A binder to this (2Fe-2S)-binding protein from Chryseolinea soli faces a mixed chemical surface. The site consists largely of loops, where greasy side chains lie among cysteines, polar groups and charges of both signs, and any polar group that gets covered gives up its hydrogen bonds to water.

Target sequence: MTKLTIENLFHRELEVHDLSKSLLHHLHSHGVDWMHSCGAKGRCTTCKAIVVSGLQHLNAPTAPELRYRQEGLLRENERLACQATLQDDVCIRVPESGKLPHVQYSP

Starting binder, a helical minibinder of 87 residues: DSFLKDMKAFLERIFKNLPDDPKTKKRIAKKYLKLAKREFKIYKKLNGKEDDEDLIKEFINMLREILRNNGFSEKDIEEILREVFNQ

Structure prediction before any mutation:
């Protein structure tokens, strides 16, 4: 069973079934509130996720993500949750810039 | 236009859930308006709209409306916007 883990949300593990869906879809469908300000279309960087492990299990960066990397706005270990899909286990973190005021996070 | 629409929806969702304490409410509002400004700057740069004065005015007016609709006085709104835009 493929798992998406969020390290700084108390190591919450999400069981992922539809691998065609984005990380953002999986987060929201499991009730994890994740920042997104652009309708999940790669038009902004607010849905950024830090990839702790399993980077090789994600799809290749999309055209919007490559453009953000070129501009220095997305690091190599960061993906946009609305653009990334996983084929095997991935662990991510919520970046400081993506934390929501009503959500409690762990280290 | 769809950037502004999506950003407005996001900010309204954040501000709907702000705590009641006026000082904390103001601090958190400033934090997320600074984030919105950063994303707007990126959007303008990547879309060649850095000098689009009408878009800039529309963005600022959107921020004012969101603050007004969430109970900030006109005095607080101008103070917040001044700090966010470093005026």
């Amino acid at each position: 069973m493929t798992k998406l883990t969020i390290e700084n949300l108390f190591h919450r593990e999400l069981e992922v079934h539809d691998l065609s869906k984005s990380l953002l879809h999986h987060l929201h469908s499991h009730g994890v509130d994740w920042m997104h300000s652009c309708g999940a279309k790669g038009r902004c960087t607010t849905c950024k996720a830090i990839v702790v492990s399993g980077l090789q299990h994600l799809n290749a960066p999309t055209a919007p993500e490559l453009r953000y990397r070129q501009e220095g706005l997305l690091r190599e270990n960061e993906r946009l949750a609305c653009q990334a899909t996983l084929q095997d286990d991935v662990c991510i973190r919520v970046p400081e810039s993506g934390k929501l005021p009503h959500v409690q996070y762990s280290p | 236009d769809s950037f502004l629409k999506d950003m407005k929806a996001f900010l309204e969702r954040i501000f709907k859930n702000l705590p009641d304490d006026p000082k904390t409410k103001k601090r958190i509002a400033k934090k997320y308006l600074k984030l919105a400004k950063r994303e707007f700057k990126i959007y303008k740069k990547l879309n060649g709209k850095e000098d689009d004065e009408d878009l800039i005015k529309e963005f600022i007016n959107m921020l004012r409306e969101i603050l007004r609709n969430n109970g900030f006085s006109e005095k607080d709104i101008e103070e917040i916007l001044r700090e966010v835009f470093n005026q």

Nothing is measured in a lab here: every structure and every effect of a mutation is a computed prediction. Each design is made from the best one so far, called the reference, and compared with it. Residues belong to the binder unless marked as the target's.

## Design 1

Is the variant with D6->M and R38->N a stronger or weaker binder than the starting reference?

Result: Weaker, by prediction. In helix 1, D6 lies against target C38 and forms a salt bridge with target R43, which neutral methionine cannot do. In helix 2, R38 hydrogen-bonds to target T45 but sits near the like charge of target K48. The variant has no reliable modelled placement, so the lost charge pair is only a plausible cause.

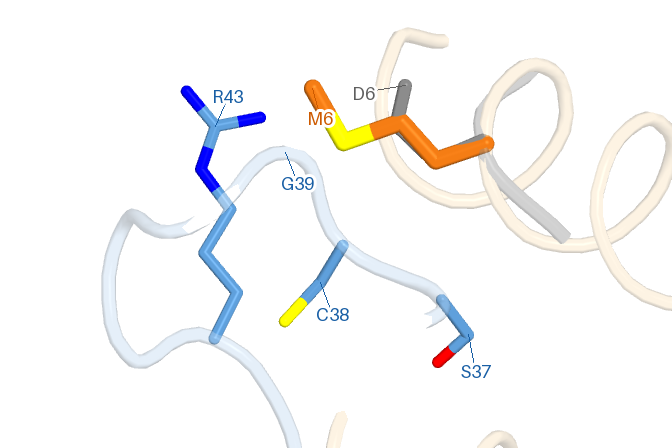
D6->M beside target S37, C38 and R43, with the old side chain gray, the new one orange and target residues blue. The close-ups each come from a single predicted structure, whose polar contacts are dashed; the text follows the consensus of the predictions, so the two can differ.

## Design 2

Do L35->A, K45->Y and L46->R leave the target bound more firmly?

Result: No, less firmly, as modelled. Along helix 2, L35 touches target M35, K45 pairs with target E71, and L46 rests on target R67, Y68 and E71. The new contacts are uncertain, but the mutations shrink a nonpolar side chain, remove a charge partner and may bring a positive charge near target R67.

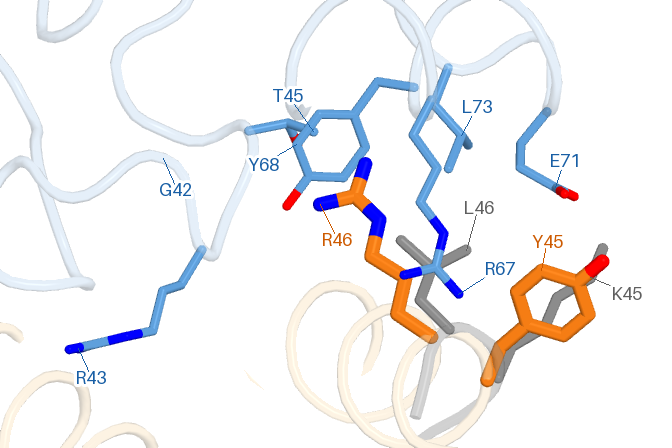
L46->R and K45->Y, laid onto the earlier design's pose, near target R67, Y68 and E71.

## Design 3

Does combining D6->E, Y32->F and E39->L sacrifice binding strength?

Result: Yes, predicted strength is sacrificed. In helix 2, Y32 lies against target M35 and P101 and hydrogen-bonds to the backbone of target K99, while E39 bonds to the side chain and backbone of target T45. Phenylalanine and leucine side chains cannot make those bonds, whereas E6 keeps its charge. Without a dependable pose, the loss cannot be traced further.

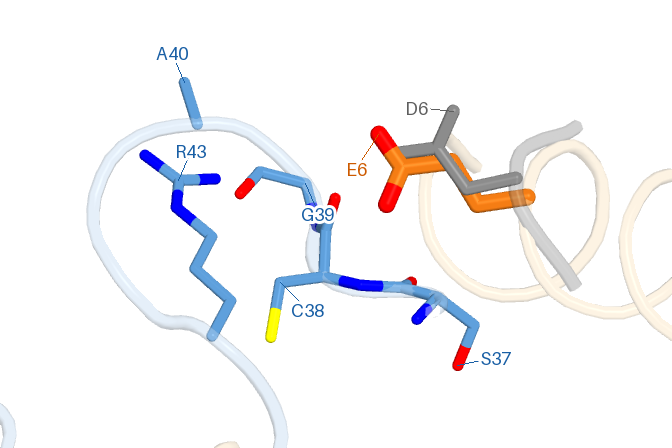
D6->E beside target S37, C38 and R43.

## Design 4

Are F10->M and K45->R likely to improve, impair or maintain binding?

Result: They are predicted to improve it, and both enter the reference. In helix 1, F10 touches target M35 and S37; M10 keeps these and also reaches target H36 and T46. A flexible chain may follow these loops better than a rigid ring. R45 retains the salt bridge that K45 makes with target E71, and the two contributions cannot be separated.

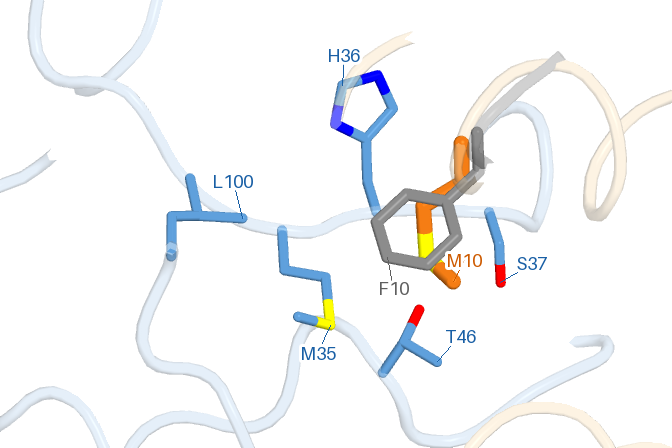
F10->M among target M35, H36, S37 and T46.

## Design 5

How does the variant with M7->N, M10->N and R45->I compare with the reference in affinity?

Result: It is predicted to fall far short. In the reference, M7 in helix 1 touches target S37, M10 nestles among the target's loops, and R45 pairs with target E71. The variant's position is unresolved, but short, polar asparagines probably replace methionine packing poorly, and isoleucine cannot form a salt bridge.

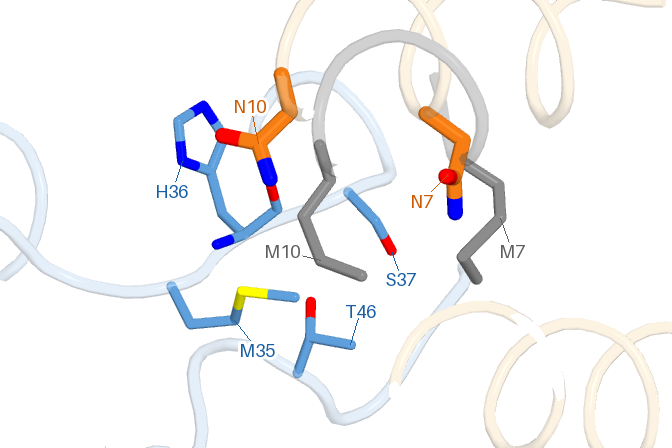
M10->N and M7->N near target M35, H36, S37 and T46.

## Design 6

Is the N17->H variant a stronger or weaker binder than the reference?

Result: Stronger, by prediction, and H17 is carried forward. This helix 1 position touches target H102 before and after. The histidine ring may offer a broader packing surface than an amide, though the contacts alone do not explain the gain.

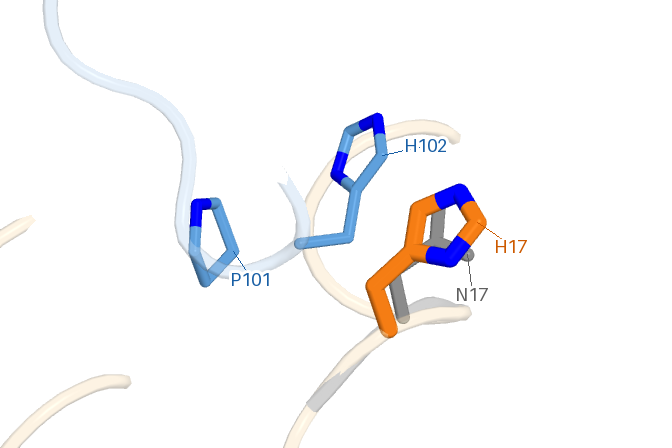
N17->H beside target P101 and H102.

## Design 7

Is the target held more firmly after R13->D, I14->E and L46->I?

Result: No, far less firmly, as modelled. In helix 1, R13 forms a salt bridge with target D33, and I14 covers target L100 and P101. No trustworthy pose emerges, but D13 could repel target D33, and E14 could put a charge against a nonpolar patch. Isoleucine also changes the shape that L46 presents to target R67, Y68 and E71.

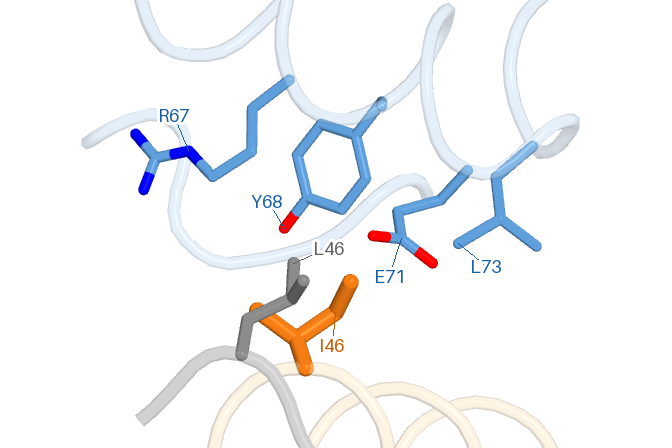
L46->I near target R67, Y68, E71 and L73.

## Design 8

Do R13->Q, I42->V and Y43->R sacrifice binding strength?

Result: Yes, computed strength drops. Q13 loses the salt bridge to target D33. In helix 2, V42 still meets target L73, though with a smaller side chain. Binder Y43 has no lasting target contact, while the arginine replacing it sits close to target R43, so repulsion may add to the loss.

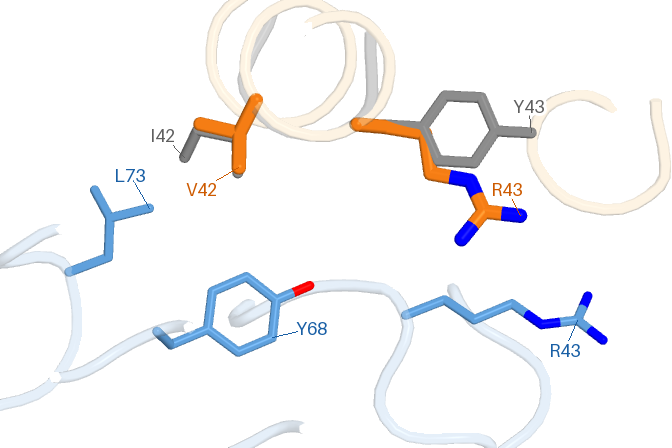
Binder I42->V and Y43->R near target R43, Y68 and L73.

## Design 9

Should M7->Y and L35->F improve, impair or maintain binding?

Result: They are expected to impair it greatly. M7 only grazes target S37, whereas Y7 lies against target S37 and T46. F35 meets target S97 in place of the leucine's partner, target M35. The rings may be too bulky here, and the added contacts evidently do not rescue the design.

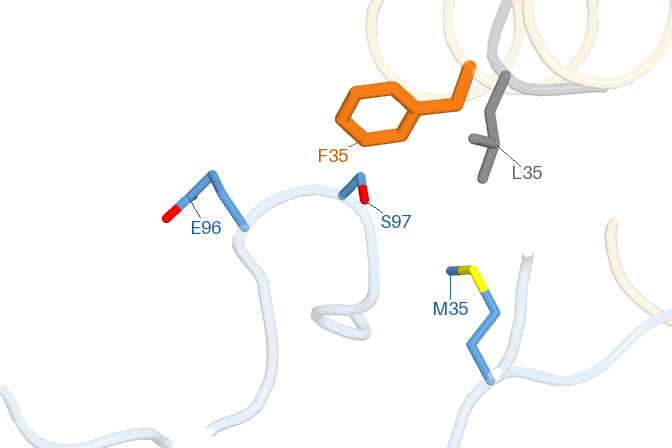
Binder L35->F near target M35, E96 and S97.

## Design 10

How does affinity with F3->I, R38->Y and R45->N compare with that of the reference?

Result: It falls short in the prediction. In helix 1, F3 brushes target R43 and C44, and I3 only target R43. Likewise, R38 brushes target T45 and L73, and Y38 only target L73. The clearest change is that N45 gives up the salt bridge to target E71, although any of the three could contribute.

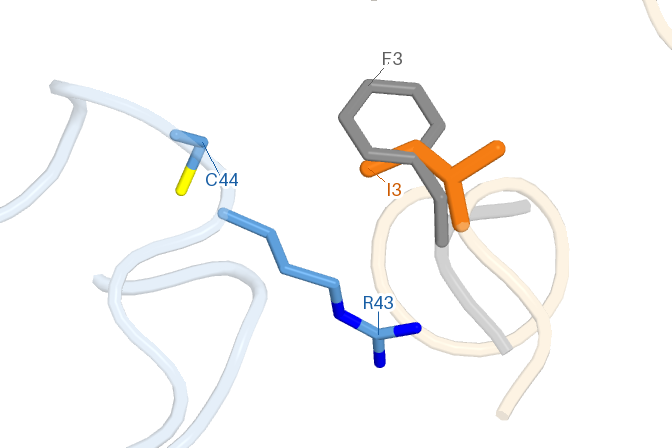
F3->I beside target R43 and C44.

## Design 11

Do K31->R, E83->A and F85->L make a stronger or weaker binder?

Result: A stronger one, as computed, and all three join the reference. In helix 2, K31 has no persistent target contact, but R31 hydrogen-bonds to the backbone of target E96. Arginine's reach and multiple donors suit a backbone carbonyl. Positions 83 and 85, in helix 4, stay off the interface but could act through the fold, so R31 cannot take sole credit.

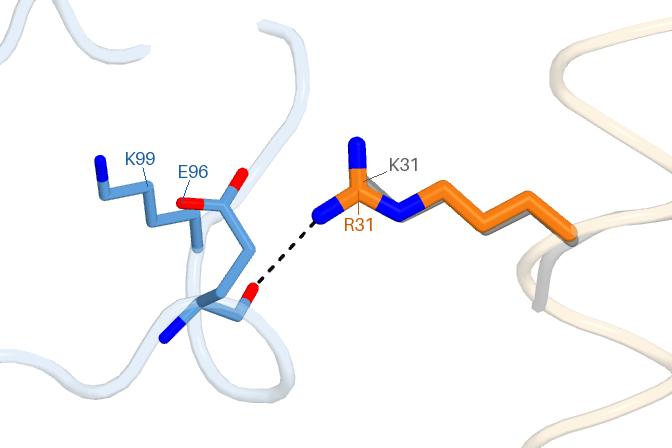
K31->R near target E96 and K99.

## Design 12

Does H17->Y leave the target bound more firmly?

Result: No, about as firmly in the prediction, so H17 stays. Either ring rests on target H102, which fits the idea that a flat surface is useful here. Elsewhere, R13 gains a salt bridge with target D33 and L46 loses a backbone hydrogen bond to target R67, changes that may offset each other.

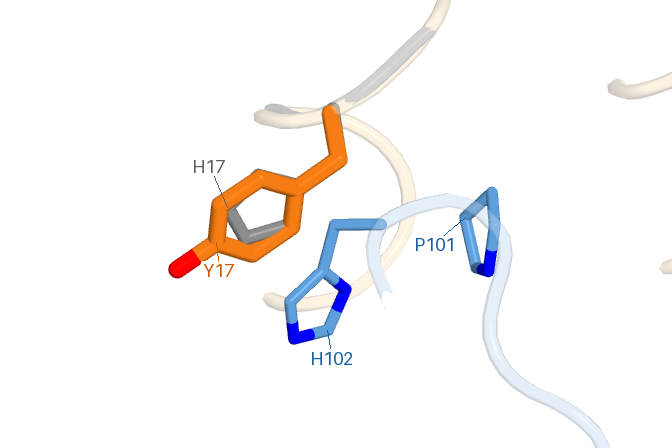
H17->Y beside target P101 and H102.

## Design 13

Is binding strength sacrificed by K5->R and R13->N?

Result: No, predicted strength is roughly preserved, and the reference is unchanged. Position 5, in helix 1, makes no lasting target contact with either side chain. N13 loses the hydrogen bond from R13 to the backbone of target H36, which suggests that this bond is dispensable.

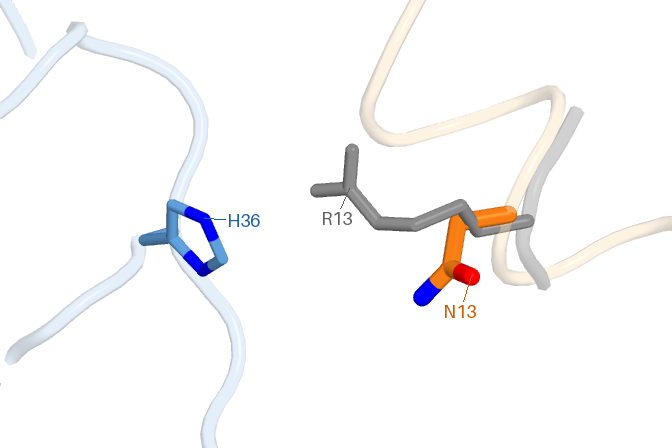
R13->N near target H36.

## Design 14

Are L35->I and I66->V likely to improve, impair or maintain binding?

Result: Predicted binding improves, and both are kept. L35 sits against target M35, while I35 only skims target M35 and S97. Position 66, in helix 3, has no steady partner on the target before or after. The contacts do not explain this gain.

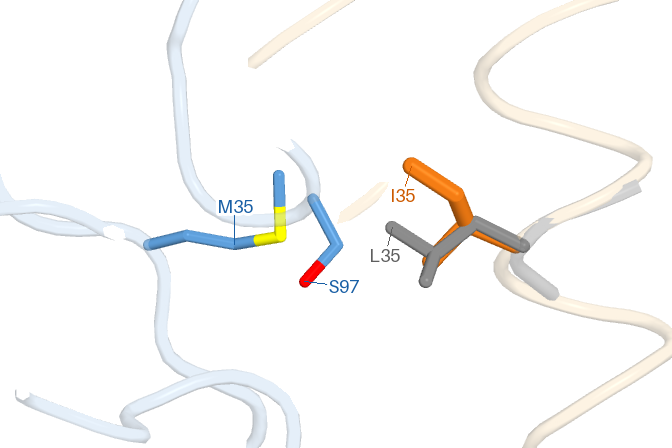
Binder L35->I near target M35 and S97.

## Design 15

Where does the variant with E39->S and R45->Y stand against the reference in affinity?

Result: It falls far short, as modelled. E39 fits against target C44, T45 and T46 and hydrogen-bonds to the side chain and backbone of target T45. S39 merely grazes target T46, probably being too short to make those bonds. Y45 packs against and hydrogen-bonds to target E71, which R45 only brushes in this reference.

Helix 1 contacts change too: M10 loses target T46, M7 settles on target S37, and R13 trades its hydrogen bonds with target H36 for a salt bridge with target D33. Losing E39 is the likeliest cause, but it is not tested alone.

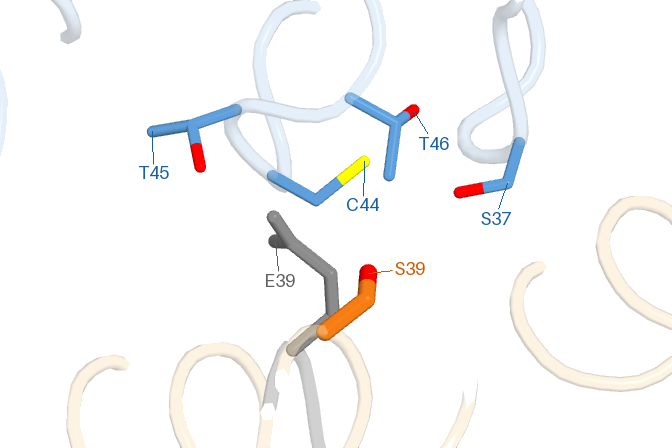
E39->S near target C44, T45 and T46.

## Design 16

Do M7->P and I42->T give a firmer hold on the target?

Result: No, the predicted hold is far looser. Position 7 still grazes target S37, position 42 still meets target L73, and R38 is no longer near target K48, so the contacts do not account for the drop. Proline may disturb helix 1, and polar threonine may be a poor partner for the target's leucine.

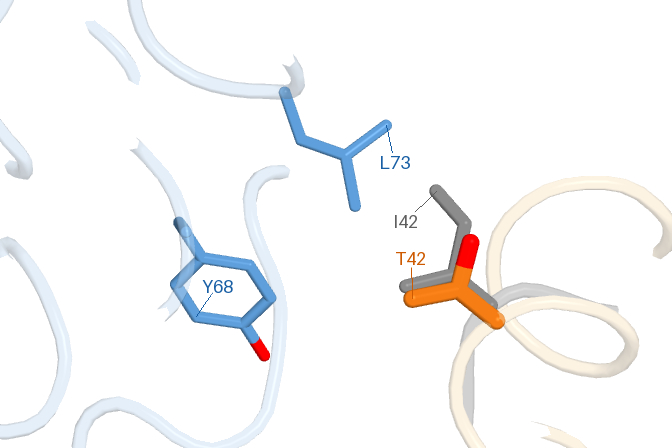
I42->T beside target Y68 and L73.

## Design 17

Is the variant with S2->D and I35->Y a stronger or weaker binder than the reference?

Result: Far weaker, by prediction. Position 2, in the opening loop, only skims target R43 either way. Y35 rests on target S97 and loses the light touch of I35 on target M35, while R38 again leaves the vicinity of target K48. The resemblance to F35 in design 9 suggests that rings fit position 35 poorly, although both come with another mutation.

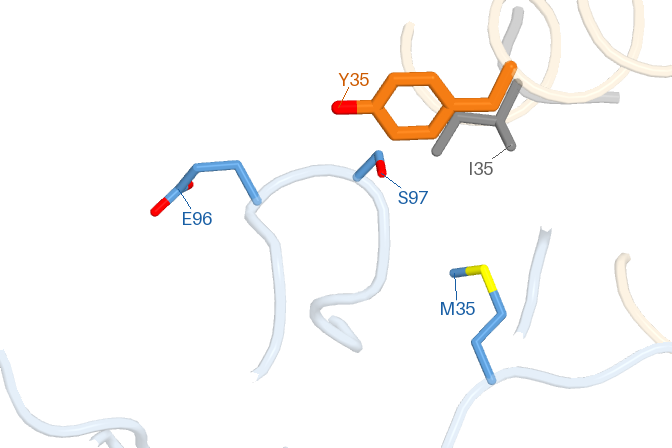
Binder I35->Y near target M35, E96 and S97.

## What does this target want from a binder?

The best is design 14, predicted to bind far better than the start. It carries F10->M, N17->H, K31->R, L35->I, K45->R, I66->V, E83->A and F85->L.

Final sequence: DSFLKDMKAMLERIFKHLPDDPKTKKRIAKRYLKIAKREFKIYKRLNGKEDDEDLIKEFINMLREVLRNNGFSEKDIEEILRAVLNQ

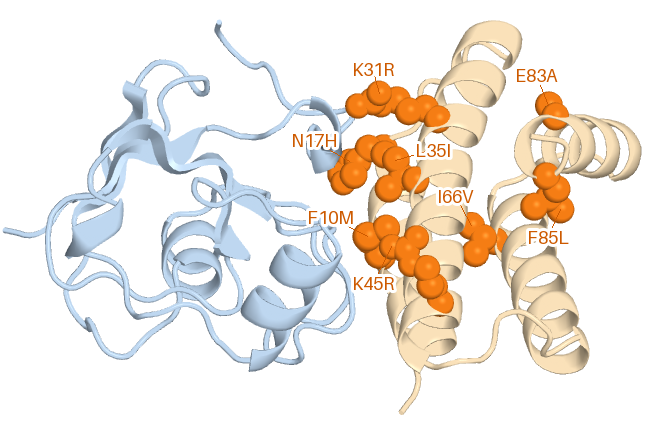
The final complex, with the target pale blue, the binder pale orange and side chains that differ from the start as orange spheres.

On helix 1, the predictions favor an aspartate at 6 facing target R43, a flexible nonpolar chain at 10 among target M35, H36, S37 and T46, and a hydrophobic residue at 14 over target L100 and P101. A ring at 17, histidine or tyrosine, suits target H102, and this is the only preference supported by single mutations. R13 bonds to target H36 but appears replaceable by asparagine.

On helix 2, they favor side chains that hydrogen-bond to the target's backbone: R31 to target E96, Y32 to target K99, and E39 to target T45. Aliphatic residues complete this face, with isoleucine at 35, I42 on target L73, and L46 against target R67, Y68 and E71. A positive residue at 45, near target E71, is present in every reference.

The predictions disfavor designs with aromatic rings at 35, short or nonpolar replacements for E39, polar residues at 10, 14 or 42, proline in helix 1, or new charges facing like charges on the target. These warnings all come from combined mutations, so each is an inference about its position.